# Reshaping a minibinder for an RCK C-terminal domain protein

We start with a helical minibinder of 92 residues, which rests its first and fourth helices against an RCK C-terminal domain-containing protein from Methanocorpusculaceae. Every structure and binding outcome we discuss is computed, and none has been measured.

The target: MDIQQDGPRPLSHITVTDEVIAYMDKRGGDFRISTSCSGPTLMPIKITPVKPSDIPIKAGDHLIYISRYQVQWISEINMRLVPRILYTENDDL

The starting binder: LKYLRDEAELFFRKLRRLMKKEGLDFSRFEEIHKNFLSASPEDALRDLAFMKRELKRFASRSSGDARELFREFIIVTEFFYNSIREVYFLNQ

Predicted structure:
Amino acid sequence: MDIQQDGPRPLSHITVTDEVIAYMDKRGGDFRISTSCSGPTLMPIKITPVKPSDIPIKAGDHLIYISRYQVQWISEINMRLVPRILYTENDDL
Amino acid sequence: LKYLRDEAELFFRKLRRLMKKEGLDFSRFEEIHKNFLSASPEDALRDLAFMKRELKRFASRSSGDARELFREFIIVTEFFYNSIREVYFLNQ
């Protein structure tokens, strides 16, 4: 019986939209998907620290960490996972 | 709580804009913002709990898009709260 469970397990079935990558480029740094009362939420790892069991996903020059409990529920990481208050749409003036 | 500087600045700037638009007094939140980075973790958790209660009240008295925006501020407040708990109080 052979058990080899160490190391990262990338999930090729999860896609990251170009809009999310552009958002991450603008904000900088890496992000994590966590759970809120509104469902999965993409937040900077500064606010929601990476956990040892999280699975990393590459998104452009960034990483998105997903908890093991959410990985099976997510097929696309899109802007619906980002709280609107964190957009910088109205930075002018 | 310097590790939260950039996220706190964004949060409070956006909240100030919404509260001004809704005619709500921001002075209590401004005081919390002013002291946030230098606050002890215990004081920060107390302030965030206060903010969460007030944001819930604002959401309940608002409608339409304003209500949804206040709910999103509640969500982010909870993330700040949980982050501080994990960083400073969960020792295992």

Along binder helix 4, Phe73 and Val76 meet target Ile85, while Phe79 lies across a patch around target Met43. Binder Asp65 and Glu72 form salt bridges with target Arg84, and binder Glu86 pairs with target Lys51. On helix 1, Asp6 and Glu7 pair with the target's Lys46 and Arg27 respectively, and Leu10 leans on target Leu86. We build each candidate from the best design so far, the incumbent, and compare the two.

## V76L

Binder Val76, on helix 4, touches target Met43, Pro83 and Ile85. With leucine here, predicted affinity is about the same, so valine stays. Leu76 trades Pro83 for target Leu86, suggesting that this hydrophobic surface accepts an extra carbon without rewarding it.

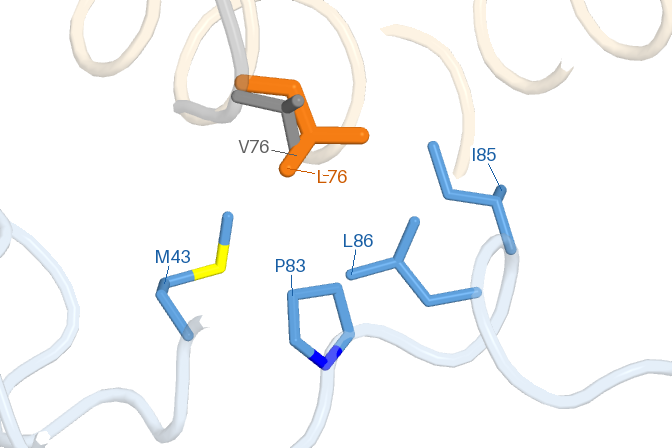
V76L beside target Met43, Pro83, Ile85 and Leu86, with the old side chain gray, the new one orange and target residues blue. These views use one predicted model apiece and draw its polar contacts as dashes; the text goes by what most predictions agree on, which may be fewer bonds.

## L10V, E72Q and F73I

These substitutions replace binder Leu10, on target Leu86; Glu72, against target Pro83, Arg84 and Ile85; and Phe73, on Ile85. Predicted affinity is lower. Val10 hardly reaches Leu86, Gln72 keeps a hydrogen bond to the Arg84 backbone but loses the salt bridge, and Ile73 still meets Ile85. Lost charge or reduced bulk could be responsible.

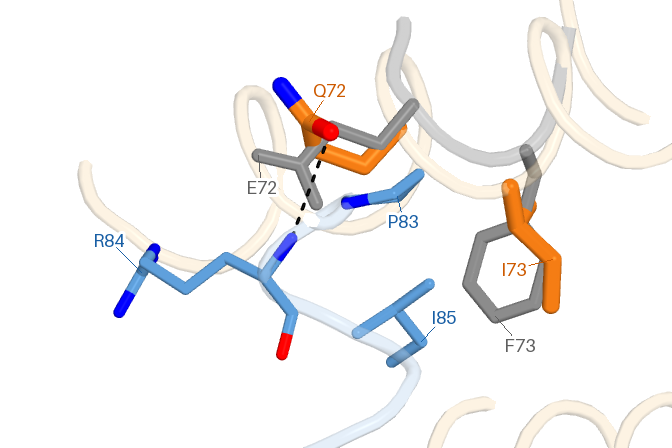
E72Q and F73I with target Pro83, Arg84 and Ile85.

## D6P

Early in binder helix 1, proline replaces Asp6, the salt-bridge partner of target Lys46. Predicted affinity is higher, and this candidate becomes the incumbent. Pro6 only grazes Lys46, but binder Glu7 takes over the salt bridge, and the backbone of binder Tyr3 hydrogen-bonds to the same lysine. Proline often suits the start of a helix, and its rigidity may help position these neighbours.

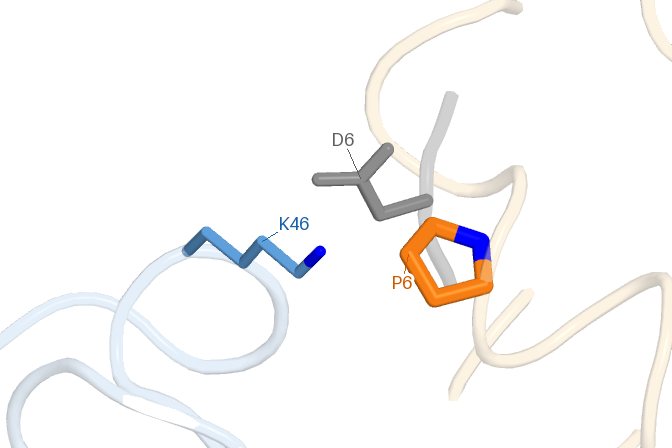
D6P next to target Lys46.

## L18F

Binder Leu18, further along helix 1, has no lasting contact with the target. Phenylalanine here gives lower predicted affinity. The ring finds no steady partner either, and binder Lys14 loses its hydrogen bond to the backbone of target Tyr87. The effect is probably indirect, perhaps a small adjustment of the helix.

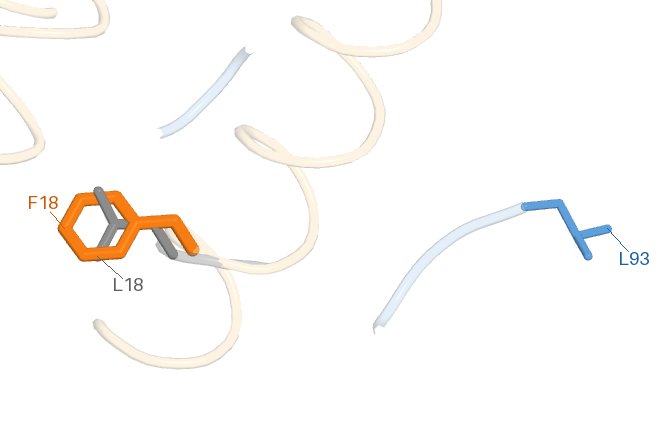
L18F shown with target Leu93.

## F79A

Now alanine replaces binder Phe79, which in the incumbent covers target Ser34, Ser36, Thr41 and Met43. The candidate comes out lower in predicted affinity. Ala79 reaches only target Met43 and Ile47, so the likely cost is surface that a methyl group cannot cover.

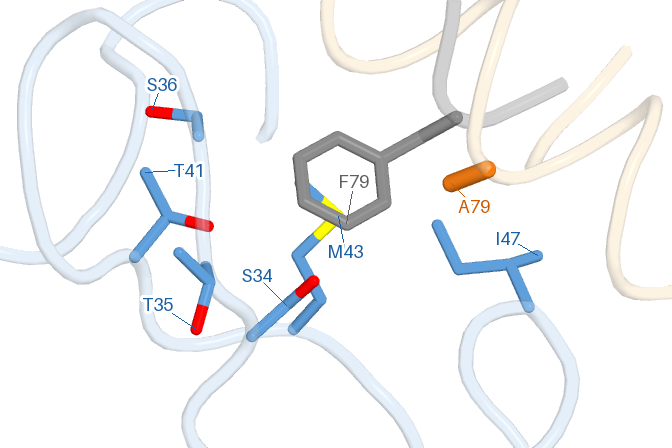
F79A among target Ser34, Thr35, Ser36, Thr41, Met43 and Ile47.

## L10R, E72D and I74V

In the incumbent, Leu10 touches target Leu86 and Thr88, Glu72 pairs with target Arg84, and Ile74 has no steady target partner. With all three substituted, predicted affinity is far lower. Arg10 sits near target Arg27, Asp72 contacts target Pro83 and Ile85 without the salt bridge, and Val74 remains uninvolved. Repulsion between the arginines is a plausible cause, though this candidate does not isolate it.

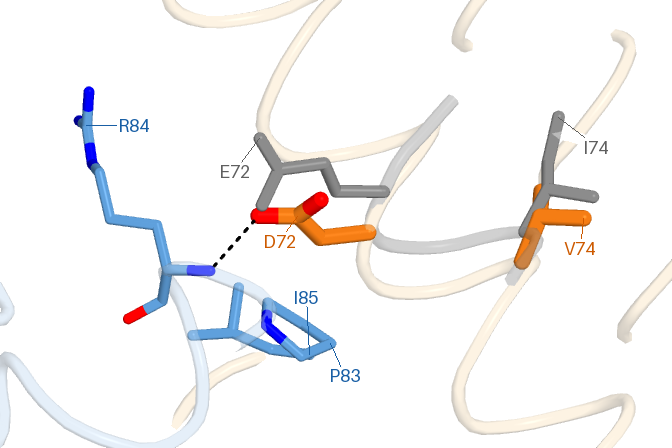
E72D and I74V with target Pro83, Arg84 and Ile85.

## P6E, D65Q and V76Y

Here we replace binder Pro6, which skims target Lys46; Asp65, paired with target Arg84; and Val76, against target Pro83, Ile85 and Leu86. The result is much lower predicted affinity. Glu6 pairs with Lys46 while binder Tyr3 and Glu7 let go of it, Gln65 loses Arg84, and Tyr76 leaves Pro83 and reaches target Met43 and Ile47. Undoing the arrangement around proline may hurt, as may fitting a large ring into valine's place.

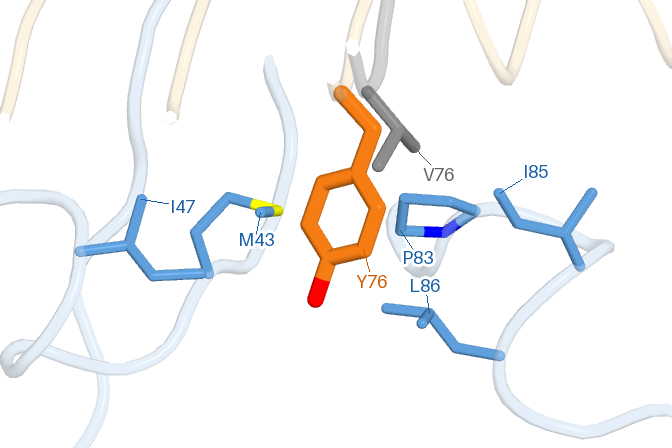
V76Y amid target Met43, Ile47, Pro83, Ile85 and Leu86.

## D65Y

This time only binder Asp65, the helix 4 partner of target Arg84, changes. Tyrosine leaves predicted affinity essentially unchanged, and the incumbent stands. Tyr65 hydrogen-bonds to Arg84 and the backbone of target Leu93, while binder Glu68 picks up a salt bridge to Arg84. These gains seem to offset the lost pairing.

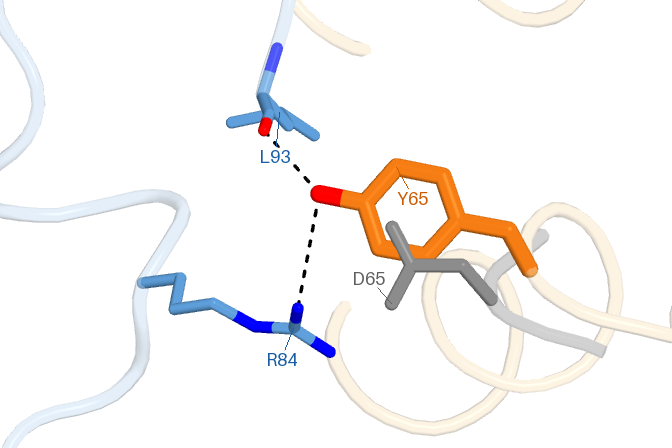
D65Y with target Arg84 and Leu93.

## L10E, E72D and E86D

Before these substitutions, binder Leu10 rests on target Leu86 and Thr88, Glu72 pairs with target Arg84, and Glu86 meets target Pro49 and Lys51. Predicted affinity comes out higher, so all three join Pro6 in the incumbent.

Glu10 forms a salt bridge with target Arg27. Asp72 lies against target Pro83, Arg84 and Ile85, keeping the bond to the Arg84 backbone, while Asp86 has no steady contact. Binder Lys14, Arg17 and Lys21 also gain contacts along the target's C-terminal tail. Since E72D also accompanied L10R, the contrast suggests that charge at position 10 matters, although the other substitutions differ too.

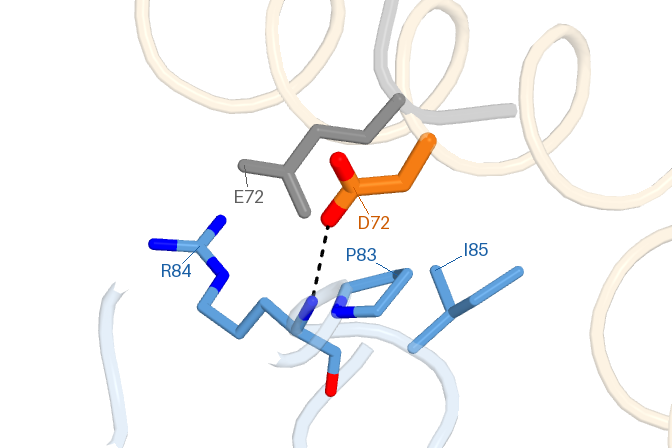
E72D against target Pro83, Arg84 and Ile85.

## E68D

Binder Glu68, on helix 4, makes no sustained target contact in the new incumbent. Shortening it to aspartate hardly moves predicted affinity, and we keep glutamate. Asp68 is also unpartnered, which fits a conservative change outside the contact surface.

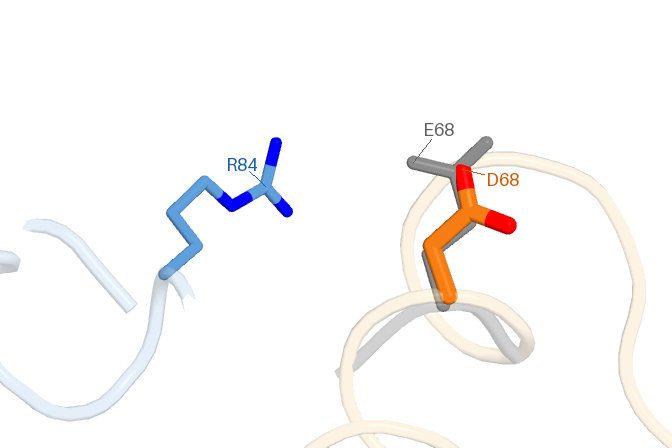
E68D shown with target Arg84.

## K2H, L18F and S38T

Binder Lys2 lies in the opening loop, Leu18 in helix 1 and Ser38 in helix 2, and none holds on to the target. Substituting them gives similar predicted affinity, so the incumbent remains. His2 and Thr38 stay uninvolved, Phe18 brushes target Leu93, and binder Lys14 and Arg17 gain contacts with target Asn90. The earlier cost of L18F may depend on its surroundings.

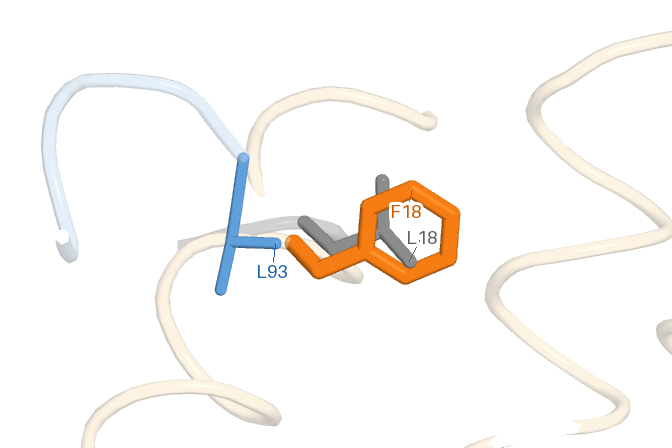
L18F near target Leu93.

## F79A in the current incumbent

Binder Phe79 now spans target Ser34, Thr41, Met43, Ile47 and Thr48. When we cut it to alanine, predicted affinity is lower. The binder shifts on the target, Ala79 meets Met43 and target Pro83, and binder Ser83 no longer nestles against Ile47. We can infer that the ring helps seat helix 4.

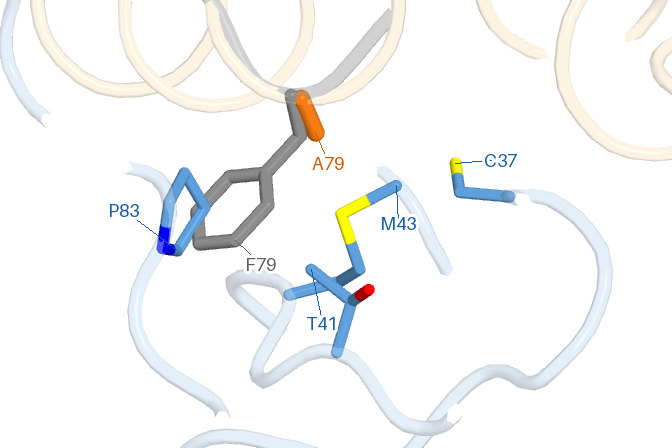
F79A, with the old binder overlaid on the new pose, beside target Cys37, Thr41, Met43 and Pro83.

## Y3F, F79A and V87I

This candidate combines removing that ring from the target's Met43 patch with substitutions at binder Tyr3, which grazes target Lys46, and Val87, which has no steady contact. Predicted affinity stays roughly level, and nothing is carried forward. Phe3 still grazes Lys46, Ala79 only skims its patch, and Ile87 brushes target Pro49. Binder Asp86 gains a salt bridge with target Lys51, which might compensate, but the contacts do not fully explain why alanine is tolerated here.

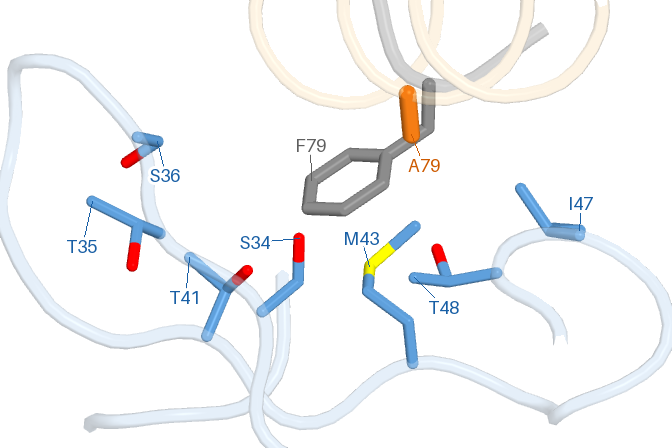
F79A with target Ser34, Thr41, Met43, Ile47 and Thr48.

## L4F, D72N and I75L

Binder Leu4 lightly touches target Lys46 and Ile47, Asp72 sits against target Pro83 through Ile85, and Ile75 rests on target Ser36. Together, their substitutions lower predicted affinity. Phe4 and Asn72 keep their predecessors' contacts, while Leu75 moves to Pro83. That move, or the loss of negative charge near target Arg84, could account for the decline.

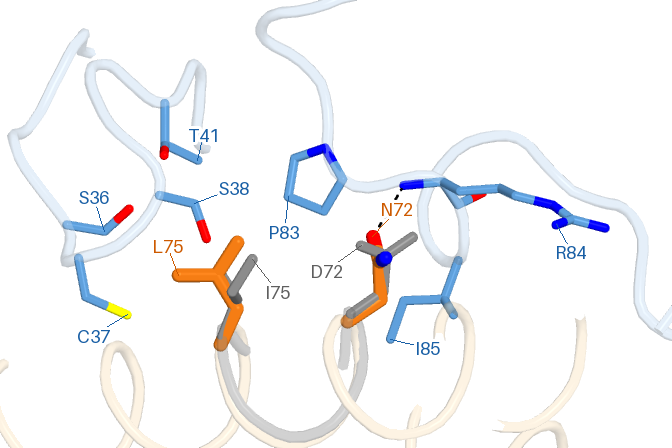
D72N and I75L with target Ser36, Cys37, Pro83, Arg84 and Ile85.

## L18Q, K21F and F79Y

We next replace binder Leu18, without a steady target partner; Lys21, hydrogen-bonded to the backbone of target Leu93; and Phe79, on the target's Met43 patch. Predicted affinity is lower by a wide margin. The binder cannot be placed reliably, so we have no new contacts to interpret and cannot single out a substitution.

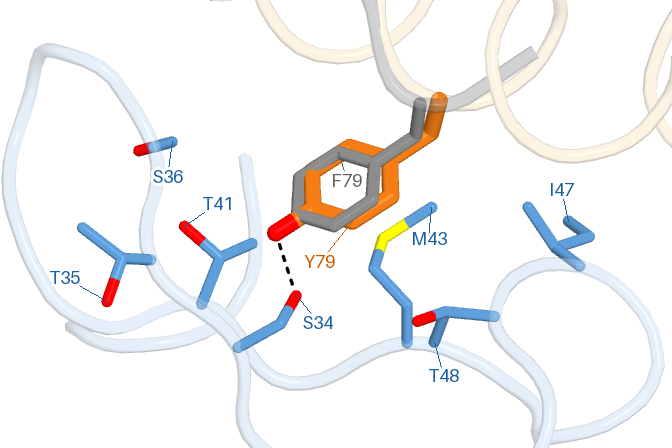
F79Y shown with target Ser34, Thr41, Met43, Ile47 and Thr48.

## K14L

Binder Lys14, on helix 1, lies near the positive charge of target Arg27, hydrogen-bonds to the backbone at target Ile85 and Thr88, and touches target Leu93. With leucine, predicted affinity is lower. Leu14 contacts Ile85 and target Asn90, but its side chain cannot donate hydrogen bonds. Those bonds apparently outweigh any relief from repulsion.

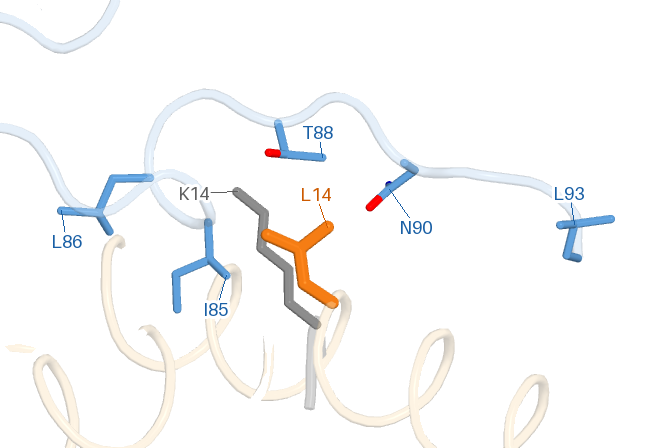
K14L among target Ile85, Leu86, Thr88, Asn90 and Leu93.

## E10Q

Glutamine replaces binder Glu10, the salt-bridge partner of target Arg27. We see little change in predicted affinity, and Glu10 stays. Gln10 hydrogen-bonds to Arg27 and to the target backbone from Ile85 to Tyr87, while binder Glu7 takes up a salt bridge with Arg27. A neutral polar residue therefore seems sufficient, at least with another acid nearby.

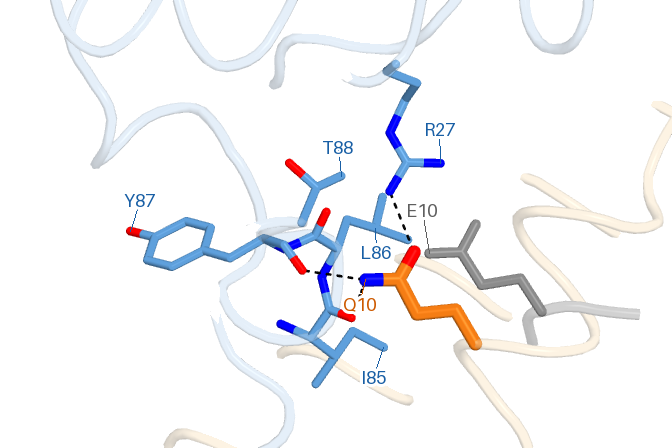
E10Q with target Arg27 and Ile85 through Thr88.

## R13L, F79M and S83T

Binder Arg13 just reaches target Asn90, Phe79 covers the target's Met43 patch, and Ser83 hydrogen-bonds to the backbone of target Ile47. Substituting all three yields lower predicted affinity. Leu13 settles on Asn90, and Thr83 keeps the bond while adding target Pro49. Met79 gains target Ser36 but loses Thr41 and Ile47. A flexible chain may replace the ring poorly, though its companions could also contribute.

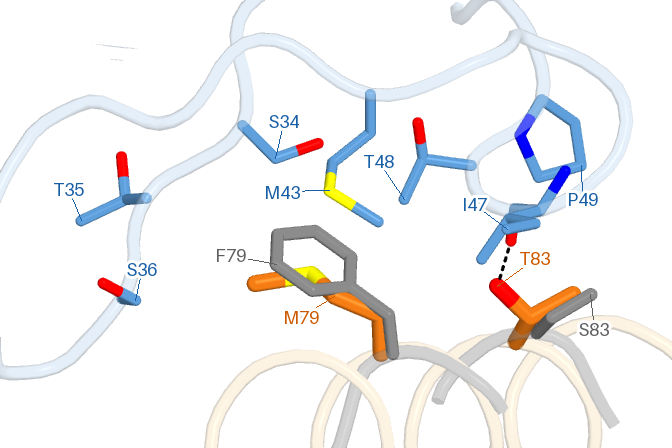
F79M and S83T with target Ser34, Ser36, Met43, Ile47, Thr48 and Pro49.

## D65N

Binder Asp65, paired with target Arg84, becomes asparagine. Predicted affinity is about unchanged, so aspartate is retained. Asn65 hydrogen-bonds to the same arginine, suggesting that this position does not need a full charge.

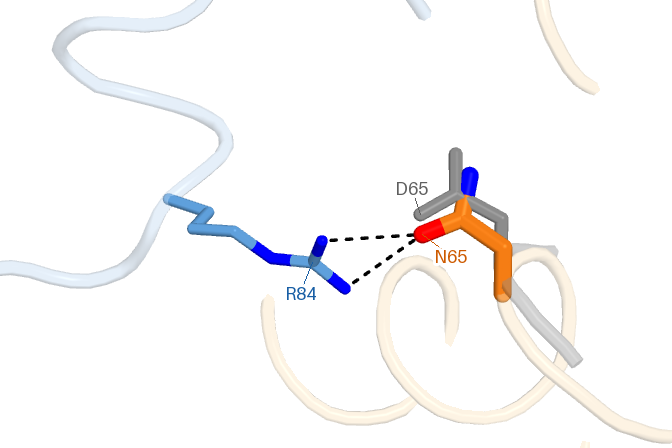
D65N beside target Arg84.

## D6P, L10E, E72D and E86D together

The best design overall carries these four substitutions, and its predicted affinity is far higher than that of the starting design. Its interface is modelled with confidence.

Its sequence: LKYLRPEAEEFFRKLRRLMKKEGLDFSRFEEIHKNFLSASPEDALRDLAFMKRELKRFASRSSGDARELFRDFIIVTEFFYNSIRDVYFLNQ

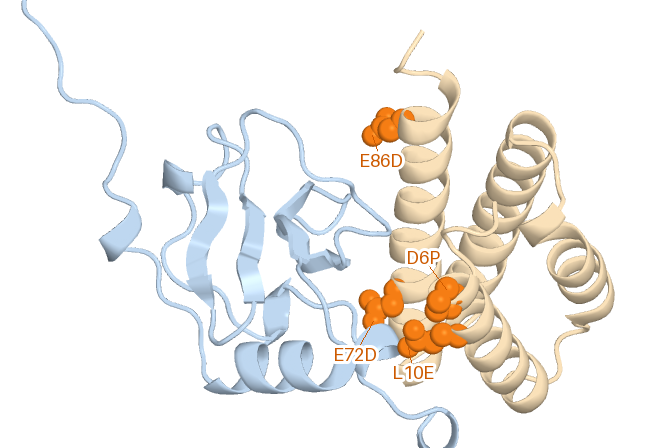
The whole final complex, with the target pale blue, the binder pale orange and side chains that differ from the start as orange spheres.

So what does this target want? On binder helix 1, the predictions favor proline at position 6, and glutamate or glutamine at 10, facing target Arg27. They also favor lysine at 14 to bond with the target backbone, with binder Arg17 and Lys21 continuing the contact along the target's tail.

On binder helix 4, they favor a modest hydrophobic residue, valine or leucine, at 76, and phenylalanine at 79 over target Met43. An acid at 72 appears preferable near target Arg84, although that position never changes alone. Position 65 is more forgiving, accepting aspartate, asparagine or tyrosine, each of which engages Arg84.

The predictions argue against leucine at 14 and against removing the ring at 79, a loss tolerated in only one combination. More tentatively, because the evidence comes from grouped substitutions, they discourage a positive charge at 10 and tyrosine at 76 or 79.